Design review: a minibinder for a Prevotellaceae four helix bundle protein

The target is a four helix bundle protein from Prevotellaceae.

Target sequence: MNDFYYKKLDAYKIAKEFTIYVYSLIRKFPPFEQYALCDQLRRATVSVPSNIAEGMGRMAIKERVHFLEISYASMTEALCQLDISESLGYITLEELQNAEEISDRLGRVMSGLRKSLNDKLNINQG

Starting binder: MSKQKQELLALYQQLNARAESEDDPEDYEEVFRFLREALSGMMSSNRSKRSRAIERIKRFLAR

Predicted structure:
Amino acid sequence: MNDFYYKKLDAYKIAKEFTIYVYSLIRKFPPFEQYALCDQLRRATVSVPSNIAEGMGRMAIKERVHFLEISYASMTEALCQLDISESLGYITLEELQNAEEISDRLGRVMSGLRKSLNDKLNINQG
Amino acid sequence: MSKQKQELLALYQQLNARAESEDDPEDYEEVFRFLREALSGMMSSNRSKRSRAIERIKRFLAR
Repeated sequence: MNDFYYKKLDAYKIAKEFTIYVYSLIRKFPPFEQYALCDQLRRATVSVPSNIAEGMGRMAIKERVHFLEISYASMTEALCQLDISESLGYITLEELQNAEEISDRLGRVMSGLRKSLNDKLNINQG
Repeated sequence: MSKQKQELLALYQQLNARAESEDDPEDYEEVFRFLREALSGMMSSNRSKRSRAIERIKRFLAR
């Protein structure tokens, strides 16, 4: 059918929205952070949509769930780094709250997707 | 905010100041290692990890 099925997932769309937003914030960080905080934040942020897409390309449902869990952990790491960034004065409280709002939507959608995949595991084994 | 997390944040800012004034390439690399350790400590729920990071960074900055 369609090789780009992950692009239709709400989780992927929101993860992409999160990534674009965080990258817009990173541009304002001090240059020396490019090899410290920014480097870590970029890696964590890009891992969110990347692991969603990777998981949806796997045939085994357990692998799909595994990659979704990695994506969720990456989102949490990015949020911790953004919280630190706000404390350092690199982003405003409002900008942090915007990222948290997107991540809240993403987390709910990822939880629903994880549940749906686990339900398929139970059906396939039963 | 926990007291250790507040202390790590303050040490992070001192490390930034050291990095901006440091001319020695080997000292730059050491500062960045400690910056990463401070970040890891601030993100950790492990009190011992935060305490060790604080101790190591303070020793470095005292030099």

All structures and binding effects here are inferred by computation, not observed in experiments.

Step 1 is Y12Q+L39I, on the binder's first and second helices. The incumbent, meaning the best design so far, is the starting binder, which has no reliable pose and so no assignable contacts. In predicted binding, the advantage goes to the incumbent. The variant has no dependable pose either, and the loss cannot be divided between the changes.

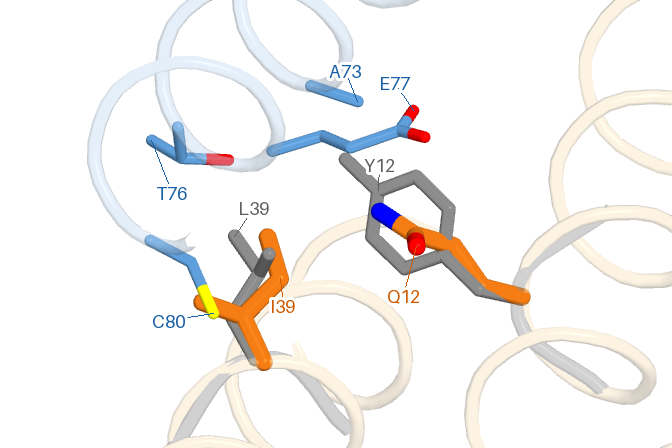
Y12Q+L39I near target Thr76, Glu77 and Cys80, with the old binder laid onto the new pose, old side chains gray, new ones orange and target residues blue. Dashes in these pictures mark polar contacts in a single prediction; the discussion ignores those that don't recur across predictions.

Step 2, F32Y, adds a hydroxyl to the binder's Phe32 on helix 2. Think of it as neutral for predicted binding. The extra hydrogen-bonding group is not enough to settle the binder's position on the target.

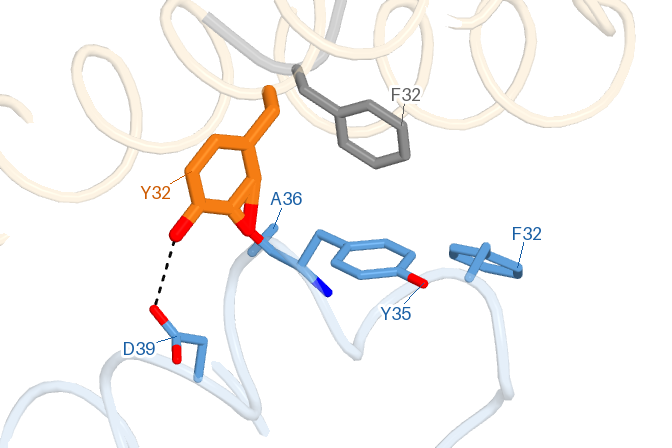
F32Y with target Phe32, Tyr35 and Ala36.

Step 3, N16E+M43W, puts a negative charge on binder helix 1 and a bulky ring on helix 2. Against the incumbent, the variant loses on predicted affinity. Either the charge or the bulk could be responsible, and the model is too uncertain to say which.

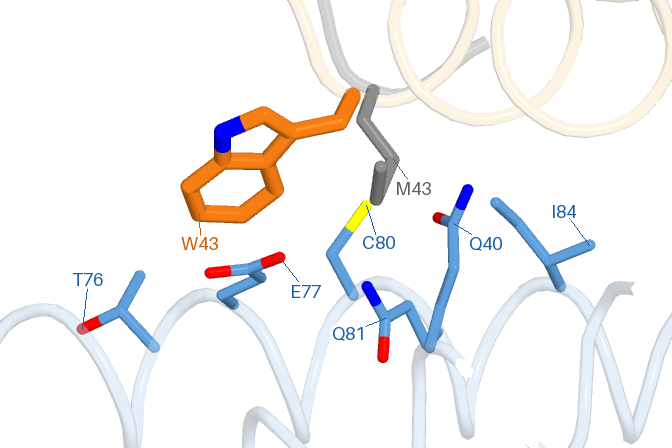
M43W with target Gln40, Cys80, Gln81 and Ile84.

Step 4, L9I+E20L, reshapes the binder's Leu9 and makes Glu20 hydrophobic, both on helix 1. For the complex, the pair is computed to be affinity-neutral. The added nonpolar surface brings no defined docking arrangement.

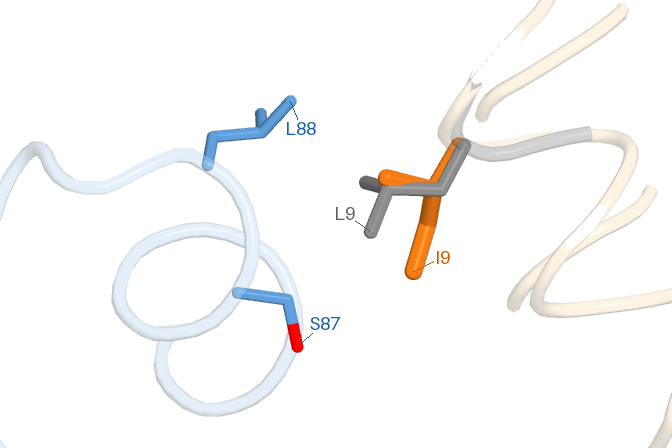
L9I with target Ser87 and Leu88.

Step 5, Q13R, gives binder helix 1 a long, positively charged side chain in place of a neutral amide. Set against the incumbent, it is a predicted tie. No salt bridge can be inferred while the pose remains unresolved.

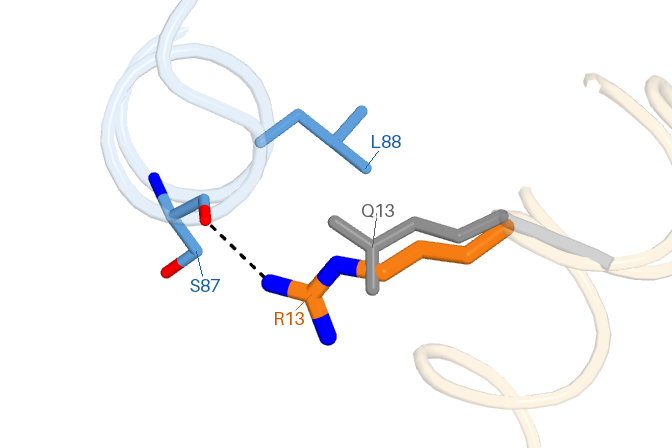
Q13R with target Ser87 and Leu88.

Step 6, Q13S+L39F, shortens the binder's Gln13 and turns Leu39 aromatic. Think of this pair as a downgrade to modelled binding. No contacts explain the loss, although it shares the replacement of Leu39 with step 1.

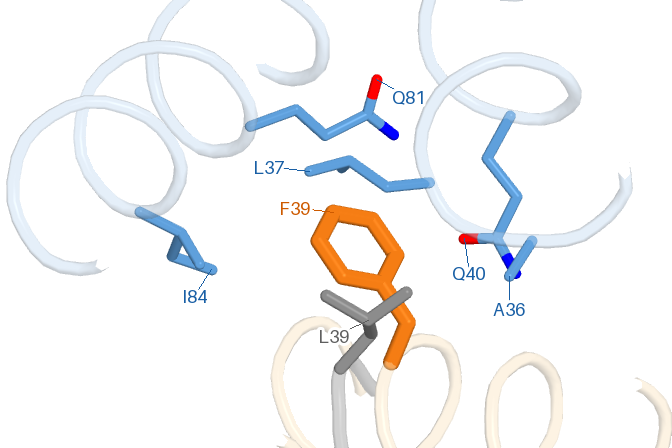
L39F with target Ala36, Leu37, Gln40 and Ile84.

Step 7, S51L, swaps a small polar residue on binder helix 3 for a hydrophobic one. The variant ties with the incumbent on predicted affinity. Leucine generally suits helices better than serine, but that yields no evident benefit here.

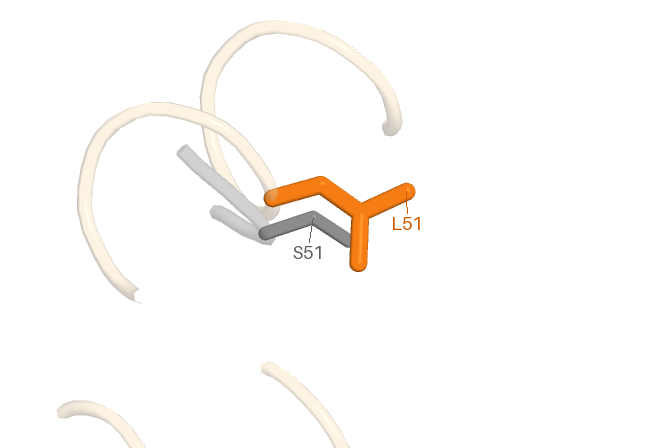
S51L, with no target residue close enough to draw.

Step 8, L9F+Q13V, places an aromatic ring and a beta-branched side chain one turn apart on binder helix 1. The combination is expected to reduce affinity. Valine's low helix propensity or phenylalanine's size might contribute, but there is no trustworthy pose to check.

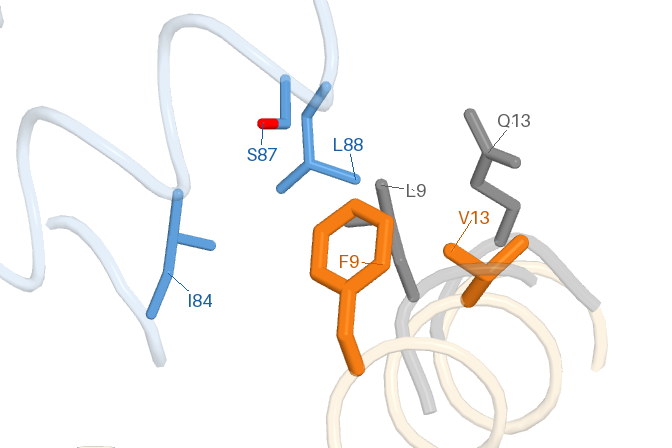
L9F+Q13V with target Ile84, Ser87 and Leu88.

Step 9, L39T+M43T, replaces neighboring hydrophobic residues on binder helix 2 with small, polar threonines. In the predicted comparison, the advantage lies with the incumbent. Lost nonpolar surface or a less stable helix could account for this, though the binder's placement stays uncertain.

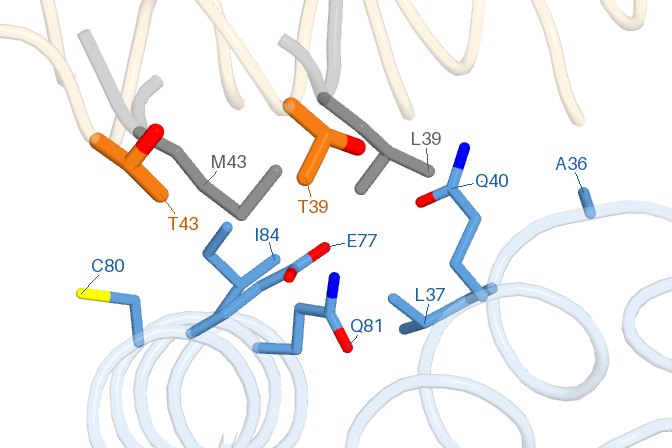
L39T+M43T with target Ala36, Leu37, Gln40 and Gln81.

Step 10, K5F, exchanges a lysine near the start of binder helix 1 for an aromatic residue. It amounts to a downgrade in predicted binding. Neither design docks convincingly, so the cause is unknown.

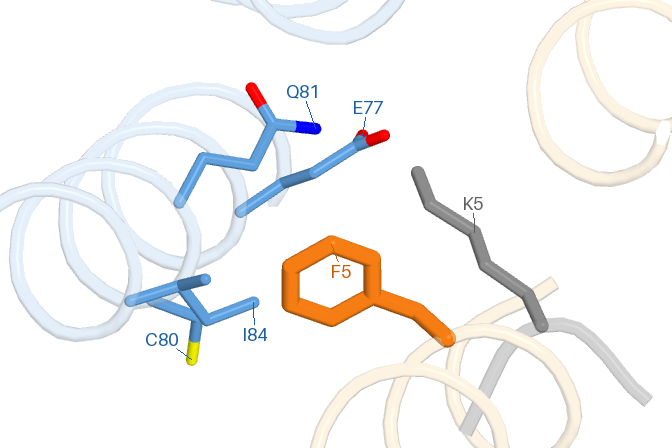
K5F near target Glu77, Cys80, Gln81 and Ile84, with the old binder laid onto the new pose.

Step 11, N16I+M43A, makes the binder's Asn16 hydrophobic and trims Met43 to a methyl group. Against the incumbent, the variant ties on computed affinity, again without a firm pose. The changes could each be neutral or could cancel out. The starting binder remains the incumbent.

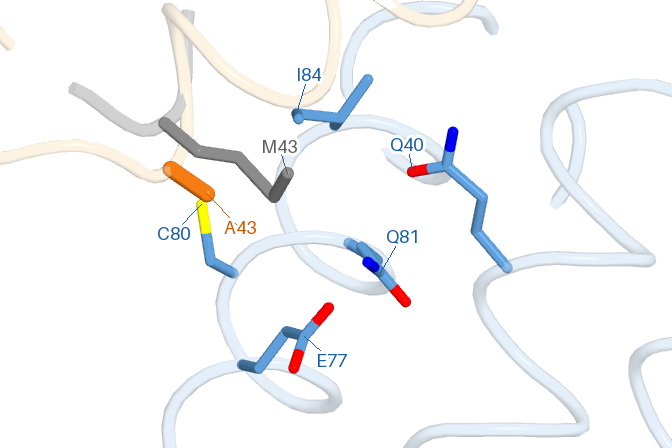
M43A with target Gln40, Cys80, Gln81 and Ile84.

Step 12, A19L+F32Y, enlarges Ala19 on binder helix 1 and repeats the tyrosine substitution on helix 2, where neither original residue has known contacts. The pair is predicted to enhance affinity, and both changes are carried forward. A credible pose now emerges. Binder Leu19 rests against target Phe32, while binder Tyr32 hydrogen-bonds to the backbone of that phenylalanine and packs against target Tyr35 and Ala36. Since F32Y alone ties in step 2, the leucine appears to make the difference, probably by covering the target's aromatic ring. Whether it would help without the tyrosine is untested.

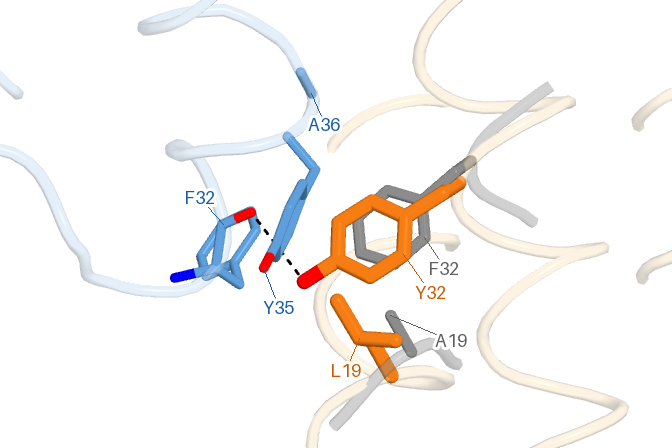
A19L+F32Y with target Phe32, Tyr35 and Ala36.

Step 13 is M43Q. The binder's Met43, on helix 2, lies against target Cys80 and Gln81. In modelled binding, the advantage goes to the variant, which becomes the incumbent. Gln43 keeps those contacts, touches target Ile84 and hydrogen-bonds to target Gln40 and Gln81. Glutamine has about the reach of methionine, and its amide likely suits this partly polar patch. Tryptophan, threonine and alanine cannot offer the same combination, though they appear only in paired changes to a poorly docked binder.

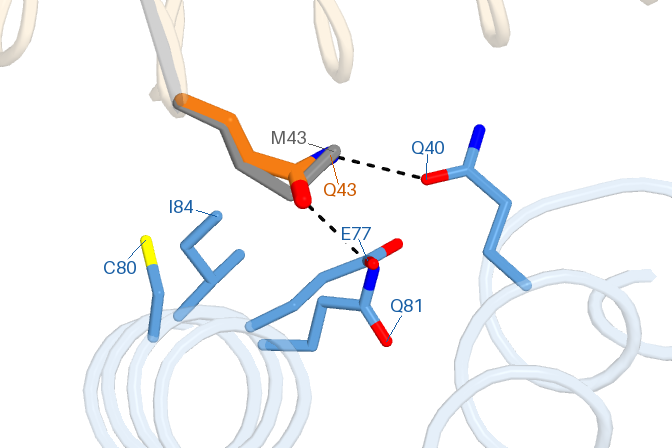
M43Q with target Gln40, Cys80, Gln81 and Ile84.

Step 14 is Y32H. In the incumbent, binder Tyr32 hydrogen-bonds to the backbone of target Phe32 and contacts both that residue and Tyr35. Think of the change as a downgrade to predicted binding. His32 retains only the Tyr35 contact, presumably because it is too short to reach the backbone. Elsewhere, binder Leu19 leaves target Phe32, and binder Arg36 loses its hydrogen bond to the backbone of target Tyr35. Binder Asn16 gains a hydrogen bond to target Glu33 and binder Glu20 meets target Phe32, but these apparently do not compensate.

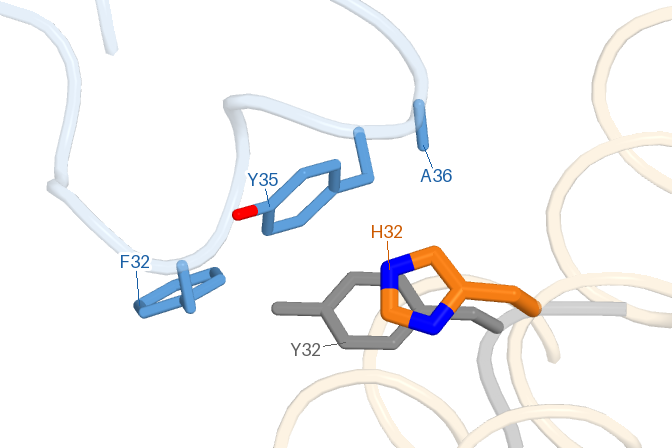
Y32H with target Phe32, Tyr35 and Ala36.

Step 15 is Y12F+N16H, both on binder helix 1. Tyr12 hydrogen-bonds to target Glu33 and packs against it and Leu88, while Asn16 touches target Phe32. Against the incumbent, the variant loses heavily on predicted affinity and can no longer be placed reliably. Removing the hydroxyl that pairs with Glu33 is a plausible cause, but histidine may also fit poorly beside Phe32, and the effects cannot be separated.

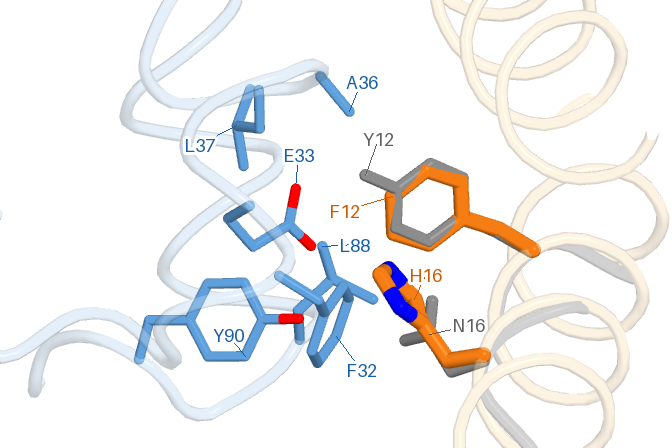
Y12F+N16H near target Phe32, Glu33 and Leu88, with the variant laid onto the earlier design's pose.

Step 16 is L39S. The binder's Leu39, on helix 2, nestles against target Ala36, Leu37 and Gln40. The change is computed to reduce affinity sharply, and the defined pose disappears. Serine is probably too small and polar to fill this largely hydrophobic spot. The earlier variants carrying isoleucine, phenylalanine or threonine here also lose, which suggests that leucine's shape matters too, although each includes a second change.

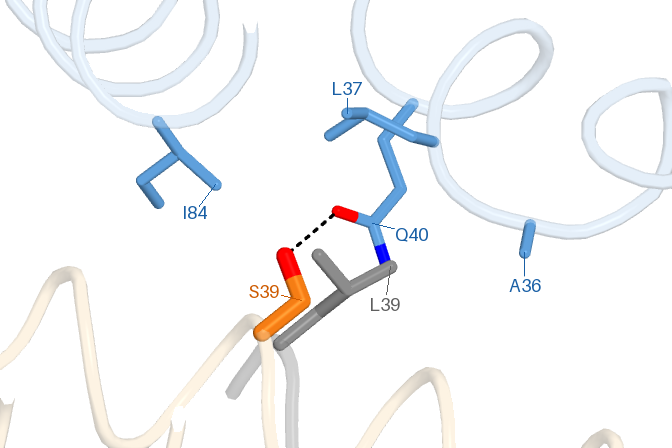
L39S with target Ala36, Leu37, Gln40 and Ile84.

Step 17 is N16I alone, at the helix 1 position where the binder's asparagine touches target Phe32. The predicted advantage goes to the variant, and the change is kept. Ile16 contacts the same residue, so the gain likely comes from setting a nonpolar side chain against the ring. That fits the losses of the glutamate and histidine variants. In step 11, M43A or the lack of a settled pose may have masked the benefit.

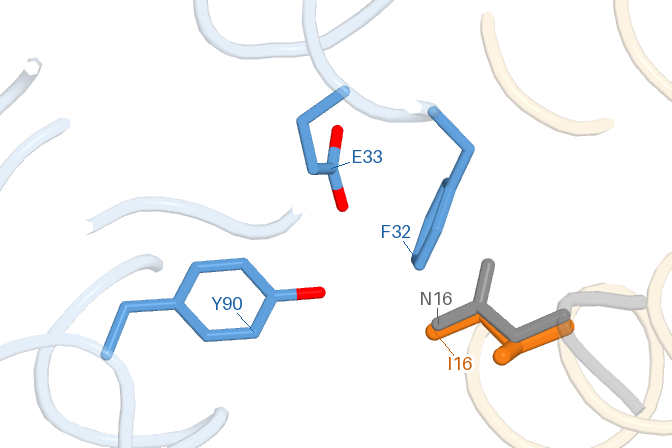
N16I with target Phe32, Glu33 and Tyr90.

Step 18 is L35M+E55A. Binder Leu35, on helix 2, only grazes target Ala36, and Glu55, on helix 3, makes no lasting contact. Think of the pair as an upgrade to predicted binding, with both changes entering the incumbent. Met35 packs against target Phe32 and Ala36, plausibly because its longer, flexible chain reaches where leucine does not. Ala55 stays off the interface, but it could help through helix stability or overall charge, so methionine cannot take sole credit.

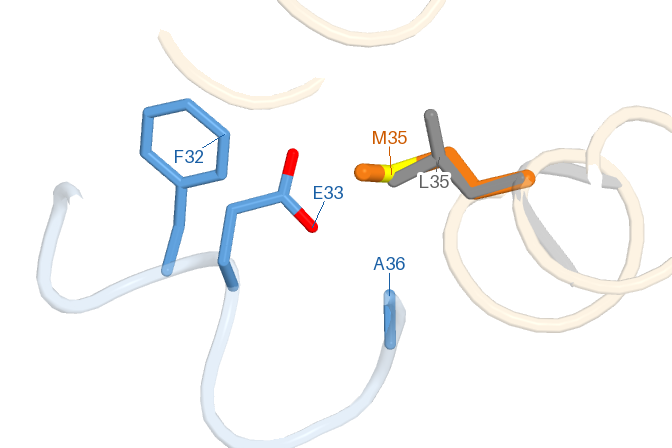
L35M with target Phe32, Glu33 and Ala36.

Step 19 is K3P, at the start of binder helix 1, where the lysine has no persistent contact with the target. The variant ties with the incumbent on predicted affinity and is not adopted. Pro3 also makes no stable contact, and proline is often tolerated in the first turn of a helix.

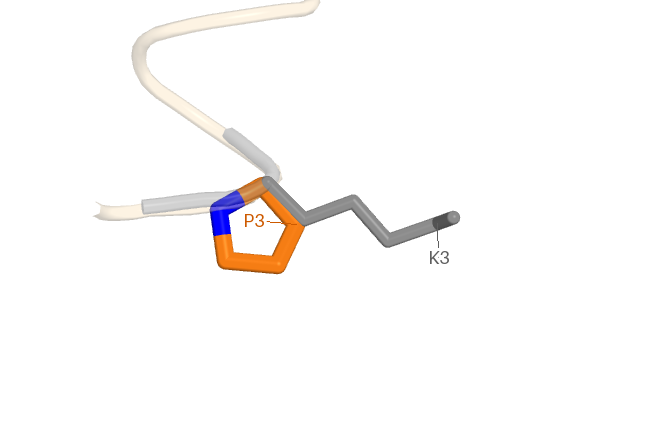
K3P, with no target residue near enough to be shown.

The best design overall is the one from step 18, carrying N16I+A19L+F32Y+L35M+M43Q+E55A. It is predicted to bind far better than the starting binder, and its interface is modelled with confidence.

Final binder: MSKQKQELLALYQQLIARLESEDDPEDYEEVYRFMREALSGMQSSNRSKRSRAIARIKRFLAR

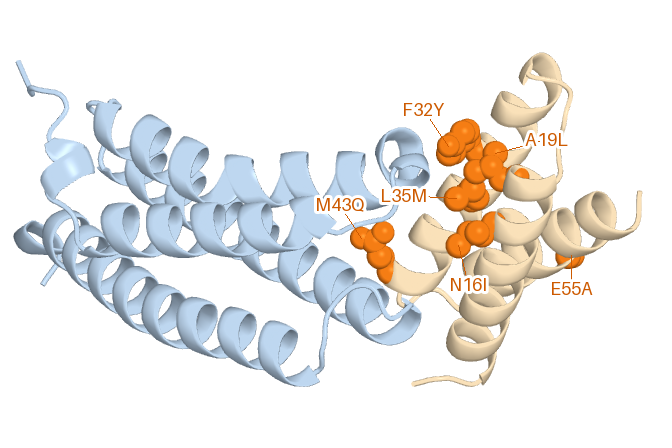
The final complex, with the target pale blue, the binder pale orange and the side chains that differ from the start as orange spheres.

The predictions favor a binder that surrounds target Phe32 with nonpolar side chains, supplied here by Ile16, Leu19 and Met35. Binder position 32 is best served by tyrosine, whose ring lies against target Phe32, Tyr35 and Ala36 while its hydroxyl reaches the backbone. Binder Arg36 adds a backbone hydrogen bond at target Tyr35. Further along helix 2, the models prefer leucine at 39, against target Ala36, Leu37 and Gln40, and glutamine at 43, whose amide pairs with target Gln40 and Gln81.

On helix 1, the predictions favor keeping Tyr12 for its hydrogen bond to target Glu33 and its packing on Leu88, though it is never changed alone. Binder Leu9 covers target Ser87 and Leu88, Gln13 also meets Leu88, and Met42 on helix 2 covers target Ile84. Positions 9 and 13 tolerate isoleucine and arginine respectively, but only the poorly docked starting binder provides that evidence.

The clearest things to avoid, by these predictions, are a small polar residue at binder position 39 and histidine at 32. Paired changes also argue, less firmly, against other replacements of Leu39, removal of the Tyr12 hydroxyl, glutamate or histidine at 16, and tryptophan or threonine at 43.